# Substitutions in a Minibinder Against Ferredoxin:Thioredoxin Reductase

The target is ferredoxin:thioredoxin reductase, possibly a single domain of it, an enzyme that passes electrons from ferredoxin to thioredoxin. The binder covers a surface that is largely nonpolar. At its center are target strand residues Ile127 and Tyr135 to Ala138, and around them lie loop residues Ile116, Ile118, Leu121, Ser123, Tyr125, Ile148 and Phe159. Target Arg129 adds a positive charge.

Target sequence: MIQDKSIEILITELKSDATKSGYNINSDEELVYDLAGGLLVNRERYGYQFCPCKLSEGSVEKDMDLICPCDYRDMDLDEYGTCYCGLYVSAKVLQSKSQVKPIPDRRKKSKDNKVIKISGLKSSYPIWRCKVCGYLCARNTPPEKCPICKTQRERFEEFN

The binder is a 75-residue minibinder. Its first strand (Tyr6, Ile7, Gln8) lies along target Leu136, a loop carries Asn11 and Phe12, and the first helix runs from Glu16 to Ala31 across the target's loops.

Starting binder sequence: QRQRVYIQLSNFTPKEVVQLAREVLREYKKAGIEIEEIIFEDADGRPLNVQPVKGKVKSVTAEKDSNGRIKVKLN

Predicted starting complex, target first:
Amino acid sequence: MIQDKSIEILITELKSDATKSGYNINSDEELVYDLAGGLLVNRERYGYQFCPCKLSEGSVEKDMDLICPCDYRDMDLDEYGTCYCGLYVSAKVLQSKSQVKPIPDRRKKSKDNKVIKISGLKSSYPIWRCKVCGYLCARNTPPEKCPICKTQRERFEEFN
Amino acid sequence: QRQRVYIQLSNFTPKEVVQLAREVLREYKKAGIEIEEIIFEDADGRPLNVQPVKGKVKSVTAEKDSNGRIKVKLN
Repeated sequence: MIQDKSIEILITELKSDATKSGYNINSDEELVYDLAGGLLVNRERYGYQFCPCKLSEGSVEKDMDLICPCDYRDMDLDEYGTCYCGLYVSAKVLQSKSQVKPIPDRRKKSKDNKVIKISGLKSSYPIWRCKVCGYLCARNTPPEKCPICKTQRERFEEFN
Repeated sequence: QRQRVYIQLSNFTPKEVVQLAREVLREYKKAGIEIEEIIFEDADGRPLNVQPVKGKVKSVTAEKDSNGRIKVKLN
């Protein structure tokens, strides 16, 4: 059983991380409590904290995109004002206290995306593309985090 | 559907940015992906240079301003 104290600790961590990185946690305390509990249940059952509203494909390697904060957070915030589970909300939604509505599952749409690469461009630095949001940069190594969607370095791929 | 493409300008010359933008426009079109706009981000993240993609882009130009910042235009 997940203990209430463990949930409260996680909520504190989520709020701190959000503040430091410029994100907003939903003001609905009951929802946040339920979602934090779901993250801990996922950690206990599967060994990693993936989105409580999505289905695991059975391994961390297949579910890296779902580890909270998931790869879809920023694009969903930009498009809908909330992430899929409702844990994160835009400043507009937070200020207006708008009720969070269900949003489409962006993960299913990403299955249809084709690999996009360029050829023939020579540059002094490798060009990296974020697999999640398409951010492009020229660096010796990918950024530690995508500045647009905040995903991890390993989600970048060489574009050229 | 329609995507925003962010390009960080650090470590590119103006010529390289022009070539990159042209290749992005071409390869996304080949993949059937519409681009709403290309957003060019400076090294310090300000200001954003937002270039809408409306219909067929005829040319891409880039030049440095007096502060050394690369300014890109889609026409």

Structures and binding outcomes alike are computed from predicted models, not measured. Each trial is compared with the working design, which is the best design so far.

Trial 1. p.Phe12Lys + p.Ala31Leu vs. the working design: far weaker, by prediction. In the working design, Phe12 in the loop packs against target Ile127, Cys137 and Ala138, while Ala31 on the first helix rests on target Ile116. The variant has no pose reliable enough to show new contacts. A likely factor is the charged lysine replacing an aromatic ring in a nonpolar pocket, though the larger Leu31 may share the blame. The working design stays as it is.

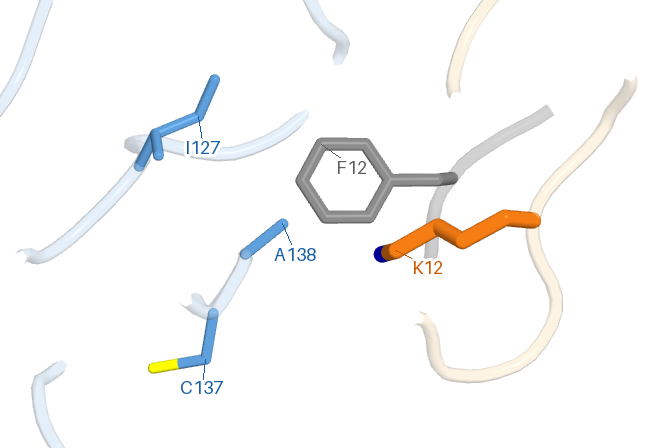
Binder p.Phe12Lys near target Ile127, Cys137 and Ala138, with the old side chain in gray, the new one in orange and the target's residues in blue. Here and below, any dashes link polar atoms that lie close in one sampled model; the text follows the consensus of the predictions, so the two can differ.

Trial 2. What p.Glu41Val + p.Ala43Pro produces, where the target is concerned, is predicted to be tighter binding. Glu41, on the second strand, only grazes target Tyr135; Val41 packs against it. Position 43, in the following loop, goes from no steady contact to a light touch on target Tyr135 and Pro147. Binder Tyr28 also gains packing on target Phe159. Valine probably suits the tyrosine ring better than a charged glutamate does, but the two changes are not separated. Both carry forward into the working design.

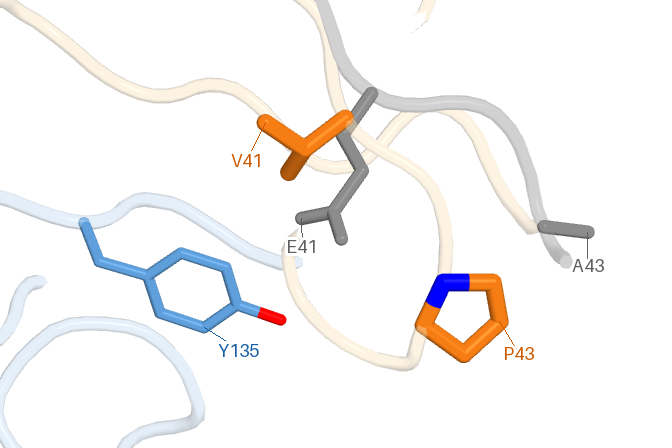
Binder p.Glu41Val + p.Ala43Pro beside target Tyr135.

Trial 3. p.Glu23Asp + p.Glu27Arg renders the binder far less potent at binding the target, according to the model. Both positions are on the first helix: Glu23 packs on target Ile118, and Glu27 lightly touches target Ile116, Lys117 and Ile118. No trustworthy pose emerges for the variant. One plausible reason is that Arg27 brings a positive charge close to target Lys117, where a negative one had been. The working design is unchanged.

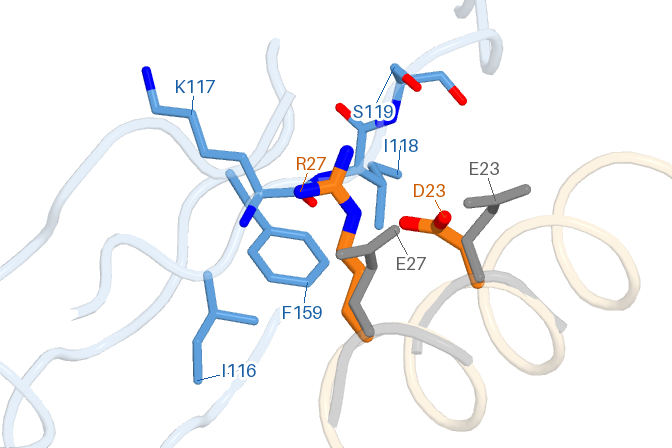
Binder p.Glu23Asp + p.Glu27Arg near target Ile116, Lys117, Ile118, Ser119 and Phe159.

Trial 4. If the binder takes on p.Tyr6Asn + p.Ile7Tyr, its engagement with the target will likely be severely impaired. Tyr6, on the first strand, packs on target Tyr135 and Ile148, and its backbone hydrogen-bonds with that of target Leu136. Neighboring Ile7 packs on the same leucine. The variant's pose is too uncertain to read. Asn6 is smaller and polar, so it probably gives up much of the nonpolar packing, but the pair cannot be untangled. Neither change is kept.

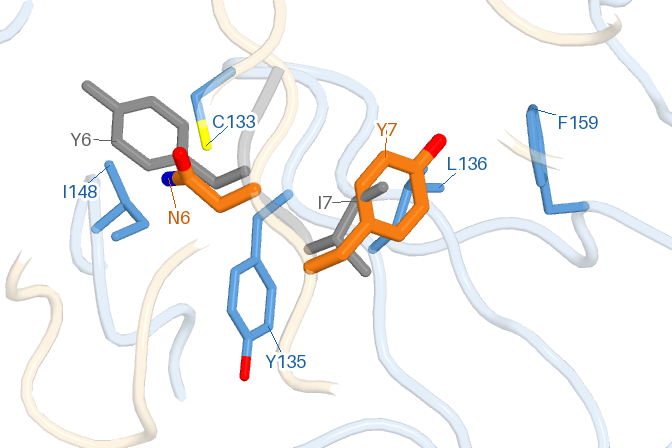
Binder p.Tyr6Asn + p.Ile7Tyr near target Cys133, Tyr135, Leu136, Ile148 and Phe159.

Trial 5. p.Tyr6Trp + p.Glu16Asn vs. the working design: far weaker, as predicted. Here position 6 keeps an aromatic ring, but a bulkier one, against target Tyr135 and Ile148. Glu16, at the start of the first helix, packs on target Leu121 and Ser123 before it becomes the shorter asparagine. Again the model settles on no dependable pose. Tryptophan may simply be too large for the space tyrosine fills, although Asn16 could contribute. The working design stands.

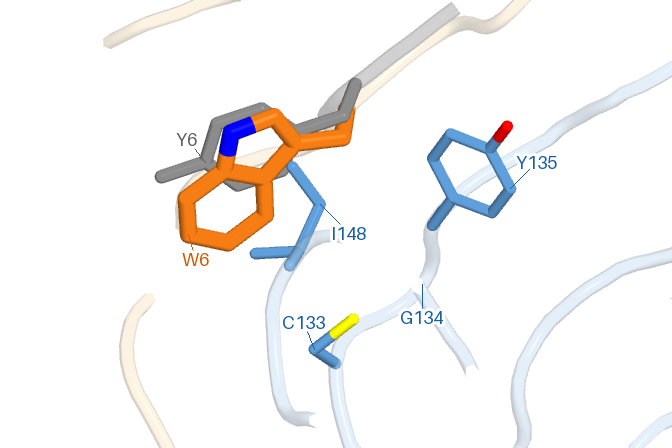
Binder p.Tyr6Trp near target Cys133, Gly134, Tyr135 and Ile148.

Trial 6. What p.Asn11Thr + p.Glu16Lys produces, where the target is concerned, is much weaker binding in the prediction. The side chain of Asn11 hydrogen-bonds to the backbone of target Ala138 and packs on target Tyr125; Glu16 packs on target Leu121 and Ser123. With no credible pose for the variant, the fate of these contacts is unknown. Threonine lacks asparagine's amide group, so the hydrogen bond may be lost, while Lys16 reverses a charge. Neither substitution is carried forward.

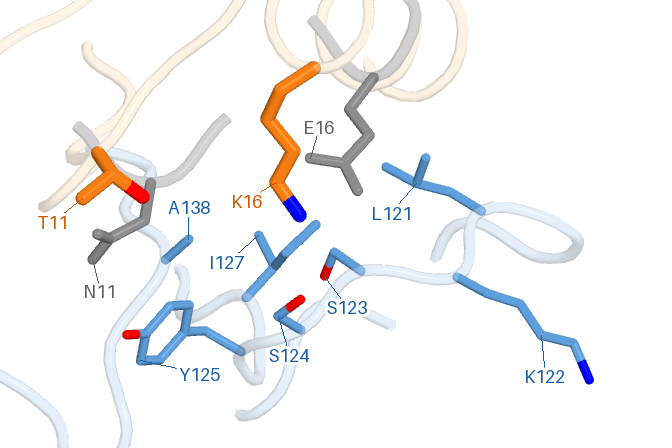
Binder p.Asn11Thr + p.Glu16Lys near target Leu121, Lys122, Ser123, Ser124, Tyr125, Ile127 and Ala138.

Trial 7. p.Tyr6Met + p.Glu27Pro renders the binder, in the model, far less potent at binding the target. Met6 is nonpolar but has no ring to set against target Tyr135 and Ile148. Pro27 falls within the first helix, where glutamate had made only light contact with target Ile116, Lys117 and Ile118. The pose cannot be trusted. Proline commonly disrupts helices, which offers one likely explanation, but the loss of the tyrosine ring is another. The working design remains.

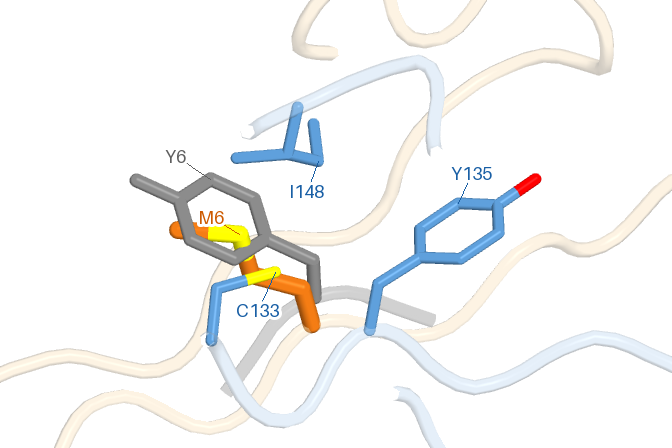
Binder p.Tyr6Met near target Cys133, Tyr135 and Ile148.

Trial 8. If the binder takes on p.Gln8Asp + p.Ala21Val, its engagement with the target will likely be enhanced. Position 8, on the first strand, keeps its packing on target Tyr135 and Cys137 and its backbone hydrogen bond with target Leu136. Asp8 adds a hydrogen bond to target Tyr135, which may account for the gain. Position 21, on the first helix, has no steady target contact before or after. Asn11 also packs on target Ala138 now. Both substitutions join the working design.

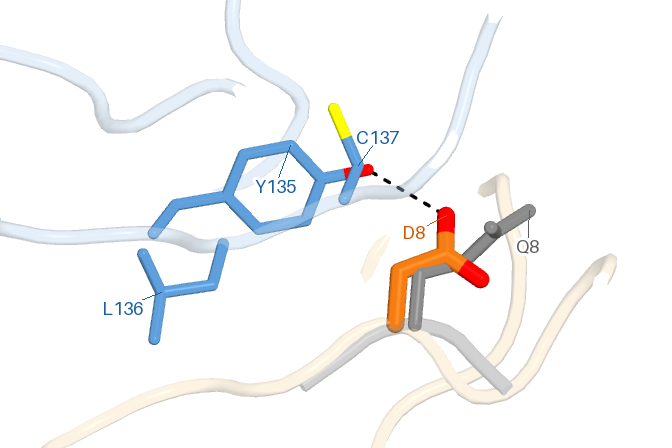
Binder p.Gln8Asp near target Tyr135, Leu136 and Cys137.

Trial 9. p.Glu27Asp + p.Ala31Glu vs. the working design: weaker, by prediction. Asp27 packs on target Ile116, where Glu27 had only skimmed the surface. Glu31 gives up alanine's packing on that isoleucine and forms a salt bridge with target Lys114 instead. The new charge pairing apparently does not repay what is lost, perhaps because the small nonpolar alanine suits Ile116 better. The working design is retained.

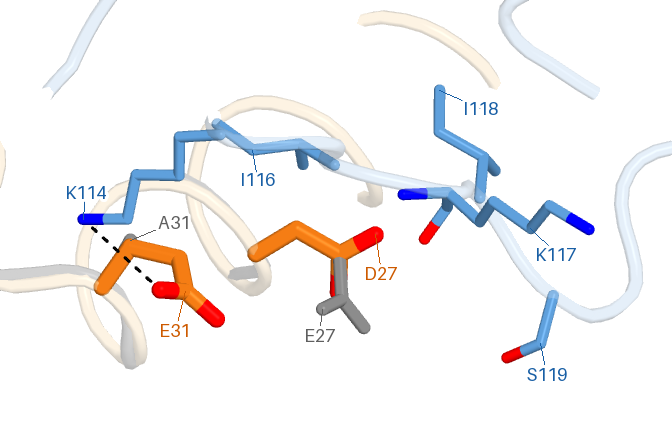
Binder p.Glu27Asp + p.Ala31Glu near target Lys114, Ile116, Lys117, Ile118 and Ser119.

Trial 10. What p.Glu23Asp + p.Pro47Ile produces, where the target is concerned, is essentially unaltered binding, the model suggests. Asp23 still packs on target Ile118, and position 47, in a loop, has no steady target contact with either residue. Aspartate keeps the negative charge and is only slightly shorter, which fits the flat result. With no predicted gain, the working design does not change.

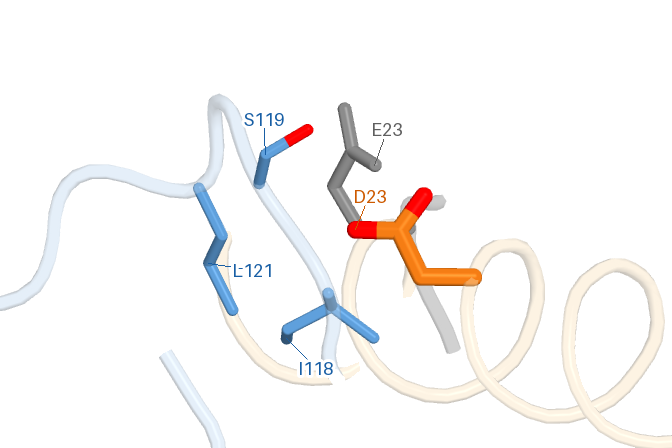
Binder p.Glu23Asp near target Ile118, Ser119 and Leu121.

Trial 11. p.Phe12Leu + p.Glu23Phe renders the binder less potent at binding the target, on the model's reckoning. Leu12 keeps its packing on target Ala138 but loses target Ile127. Phe23 reaches more of the target than glutamate did, packing on Ile118, Leu121 and Phe159, yet the whole pose shifts. Extra nonpolar contact on the helix evidently does not rescue the pair; the smaller, ringless Leu12 may be part of the reason. Neither is kept.

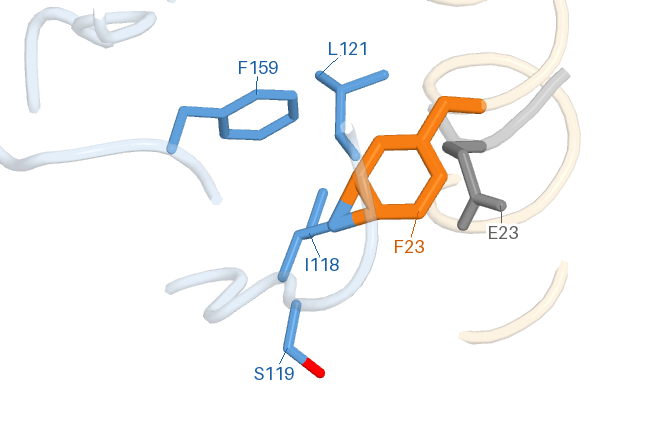
Binder p.Glu23Phe near target Ile118, Ser119, Leu121 and Phe159.

Trial 12. If the binder takes on p.Arg4His + p.Glu16Ile, its engagement with the target will likely be preserved. Position 4, on the first strand, lightly touches target Cys133 in either form. Ile16 packs on target Leu121 as well as Ser123, but Asn11 no longer packs on target Ala138. These small changes may offset one another. The working design stays in place.

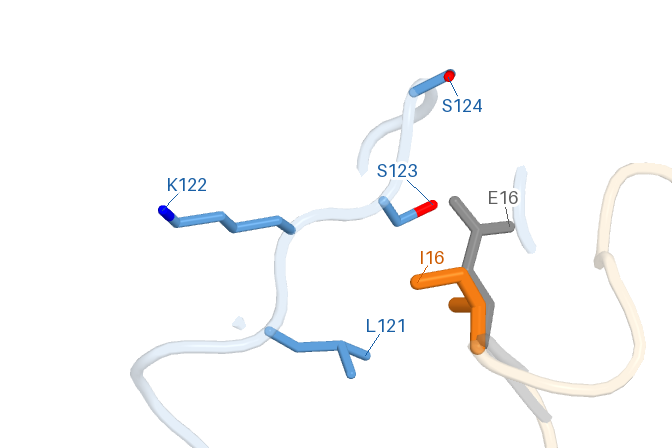
Binder p.Glu16Ile near target Leu121, Lys122, Ser123 and Ser124.

Trial 13. p.Ile7Leu + p.Glu27Asp vs. the working design: far weaker in the prediction. Leu7 still packs on target Leu136, and Asp27 still lightly touches target Ile116 and Ile118. However, the pose shifts and Tyr28 loses its packing on target Ile116, while Gln19 gains a hydrogen bond to the backbone of target Gly120. These contacts do not fully explain so large a drop, nor do they show which substitution drives it. Both are dropped.

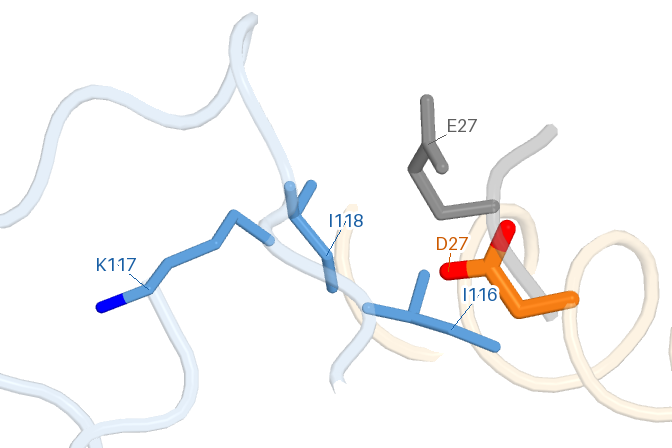
Binder p.Glu27Asp near target Ile116, Lys117 and Ile118.

Trial 14. What p.Ile7Gly + p.Glu23Asp produces, where the target is concerned, is expected to be far weaker binding. Gly7 scarcely meets target Leu136, and Asn11 loses its packing on target Ala138. Asp23 keeps its contact with target Ile118, and it was tolerated in Trial 10. Suspicion therefore falls on position 7, where glycine has no side chain to fill the space isoleucine occupied. The working design is untouched.

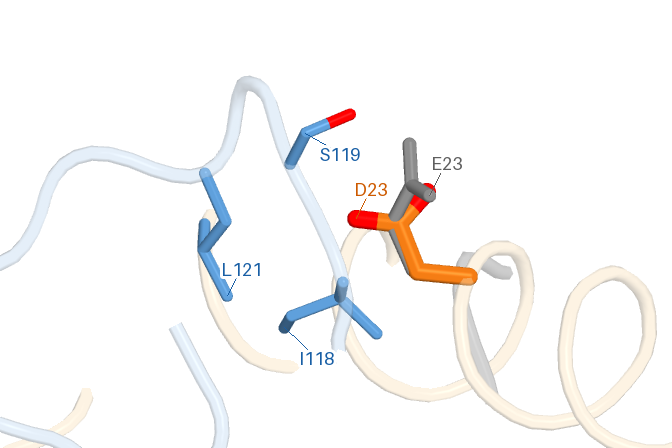
Binder p.Glu23Asp near target Ile118, Ser119 and Leu121.

Trial 15. p.Gln3Glu + p.Lys15Glu renders the binder neither more nor less potent at binding the target, as modelled. Glu3, on the first strand, lightly touches target Asn113, where glutamine made no steady contact. Position 15, on the first helix, meets nothing on the target before or after. Glu16 gains a hydrogen bond to the backbone of target Ser124, but no overall benefit is predicted. The working design carries on unaltered.

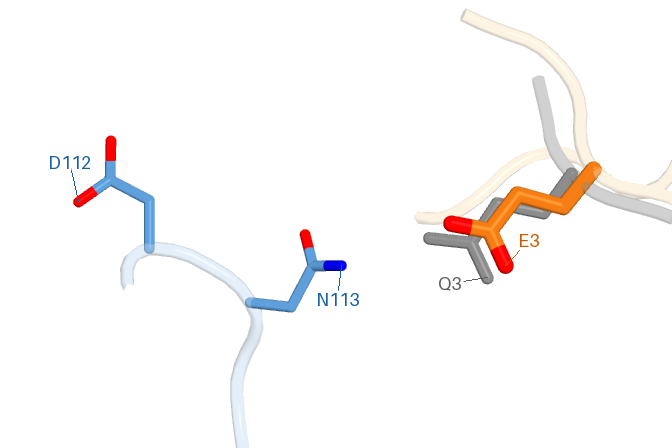
Binder p.Gln3Glu near target Asp112 and Asn113.

Trial 16. If the binder takes on p.Gln3Phe + p.Val24Arg, its engagement with the target will likely be severely impaired. Val24, on the first helix, packs on target Phe159. Arg24 instead pairs with target Glu61, hydrogen-bonds to the backbone of target Gly134 and packs on target Leu136, but sits near the like charge of target Arg129. Phe3 packs on target Val60. The pose shifts, and Ile7, Asn11 and Tyr28 lose packing on target Leu136, Ala138 and Ile116. The new contacts probably cost too many old ones. Neither substitution is adopted.

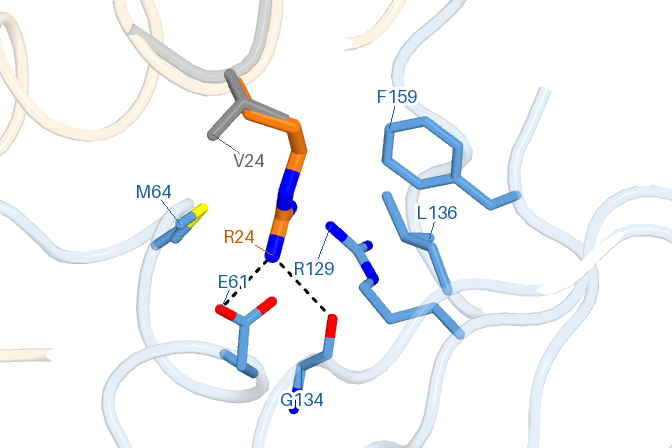
Binder p.Val24Arg near target Glu61, Met64, Arg129, Gly134, Leu136 and Phe159.

Trial 17. p.Arg26His + p.Ile33Asp vs. the working design: equivalent, by prediction. Position 26, on the first helix, makes no steady target contact in either form. Ile33, in the loop after that helix, only grazes target Ile116, whereas Asp33 forms a salt bridge with target Lys114. Phe12 also packs on target Cys137. The added charge pair may merely balance the lost nonpolar touch. The working design is kept.

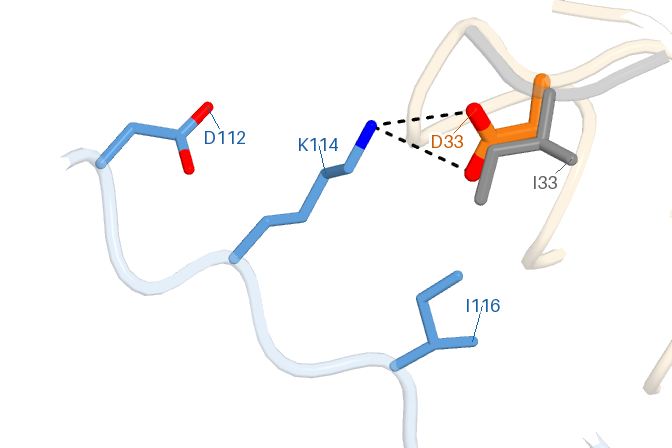
Binder p.Ile33Asp near target Asp112, Lys114 and Ile116.

The best design overall is therefore the one from Trial 8, carrying p.Gln8Asp + p.Ala21Val + p.Glu41Val + p.Ala43Pro. It is predicted to bind far better than the starting design.

Final binder sequence: QRQRVYIDLSNFTPKEVVQLVREVLREYKKAGIEIEEIIFVDPDGRPLNVQPVKGKVKSVTAEKDSNGRIKVKLN

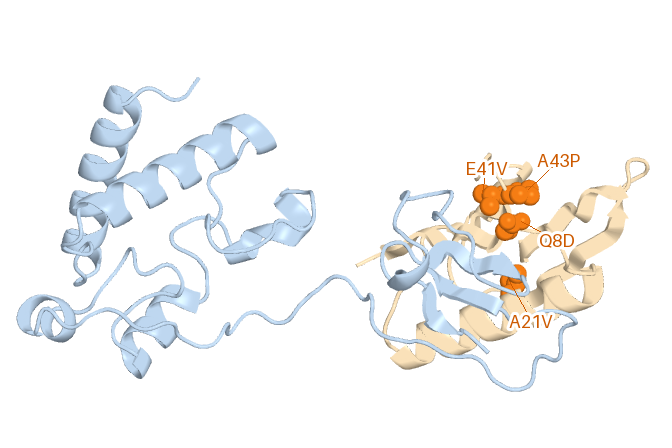
The whole final complex, with the target in pale blue, the binder in pale orange and the side chains that differ from the start shown as orange spheres.

What this target wants, as far as the predictions go, is a mostly nonpolar face with a few well-placed polar groups. On the first strand, they favor tyrosine at position 6 and isoleucine at 7; every replacement tried at either fares far worse, though always alongside another change. Aspartate at 8 is favored for its added hydrogen bond to target Tyr135, and valine at 41 for its packing on the same residue, but each arrived with a partner.

In the loop, the predictions favor asparagine at 11 and phenylalanine at 12, where both lysine and leucine sit in weaker pairs. On the helix, they favor a nonpolar residue at 24, facing target Phe159, and a small one at 31, beside target Ile116. Tyr28, which packs on that isoleucine and hydrogen-bonds to target Arg129, was never varied. Position 23 seems to accept aspartate, position 16 isoleucine and position 33 aspartate, without predicted gain.

The predictions advise against placing positive charge at 12 or 24, and urge caution with arginine or proline at 27. They also suggest that a new salt bridge or wider packing is no bargain if it displaces contacts the binder already has.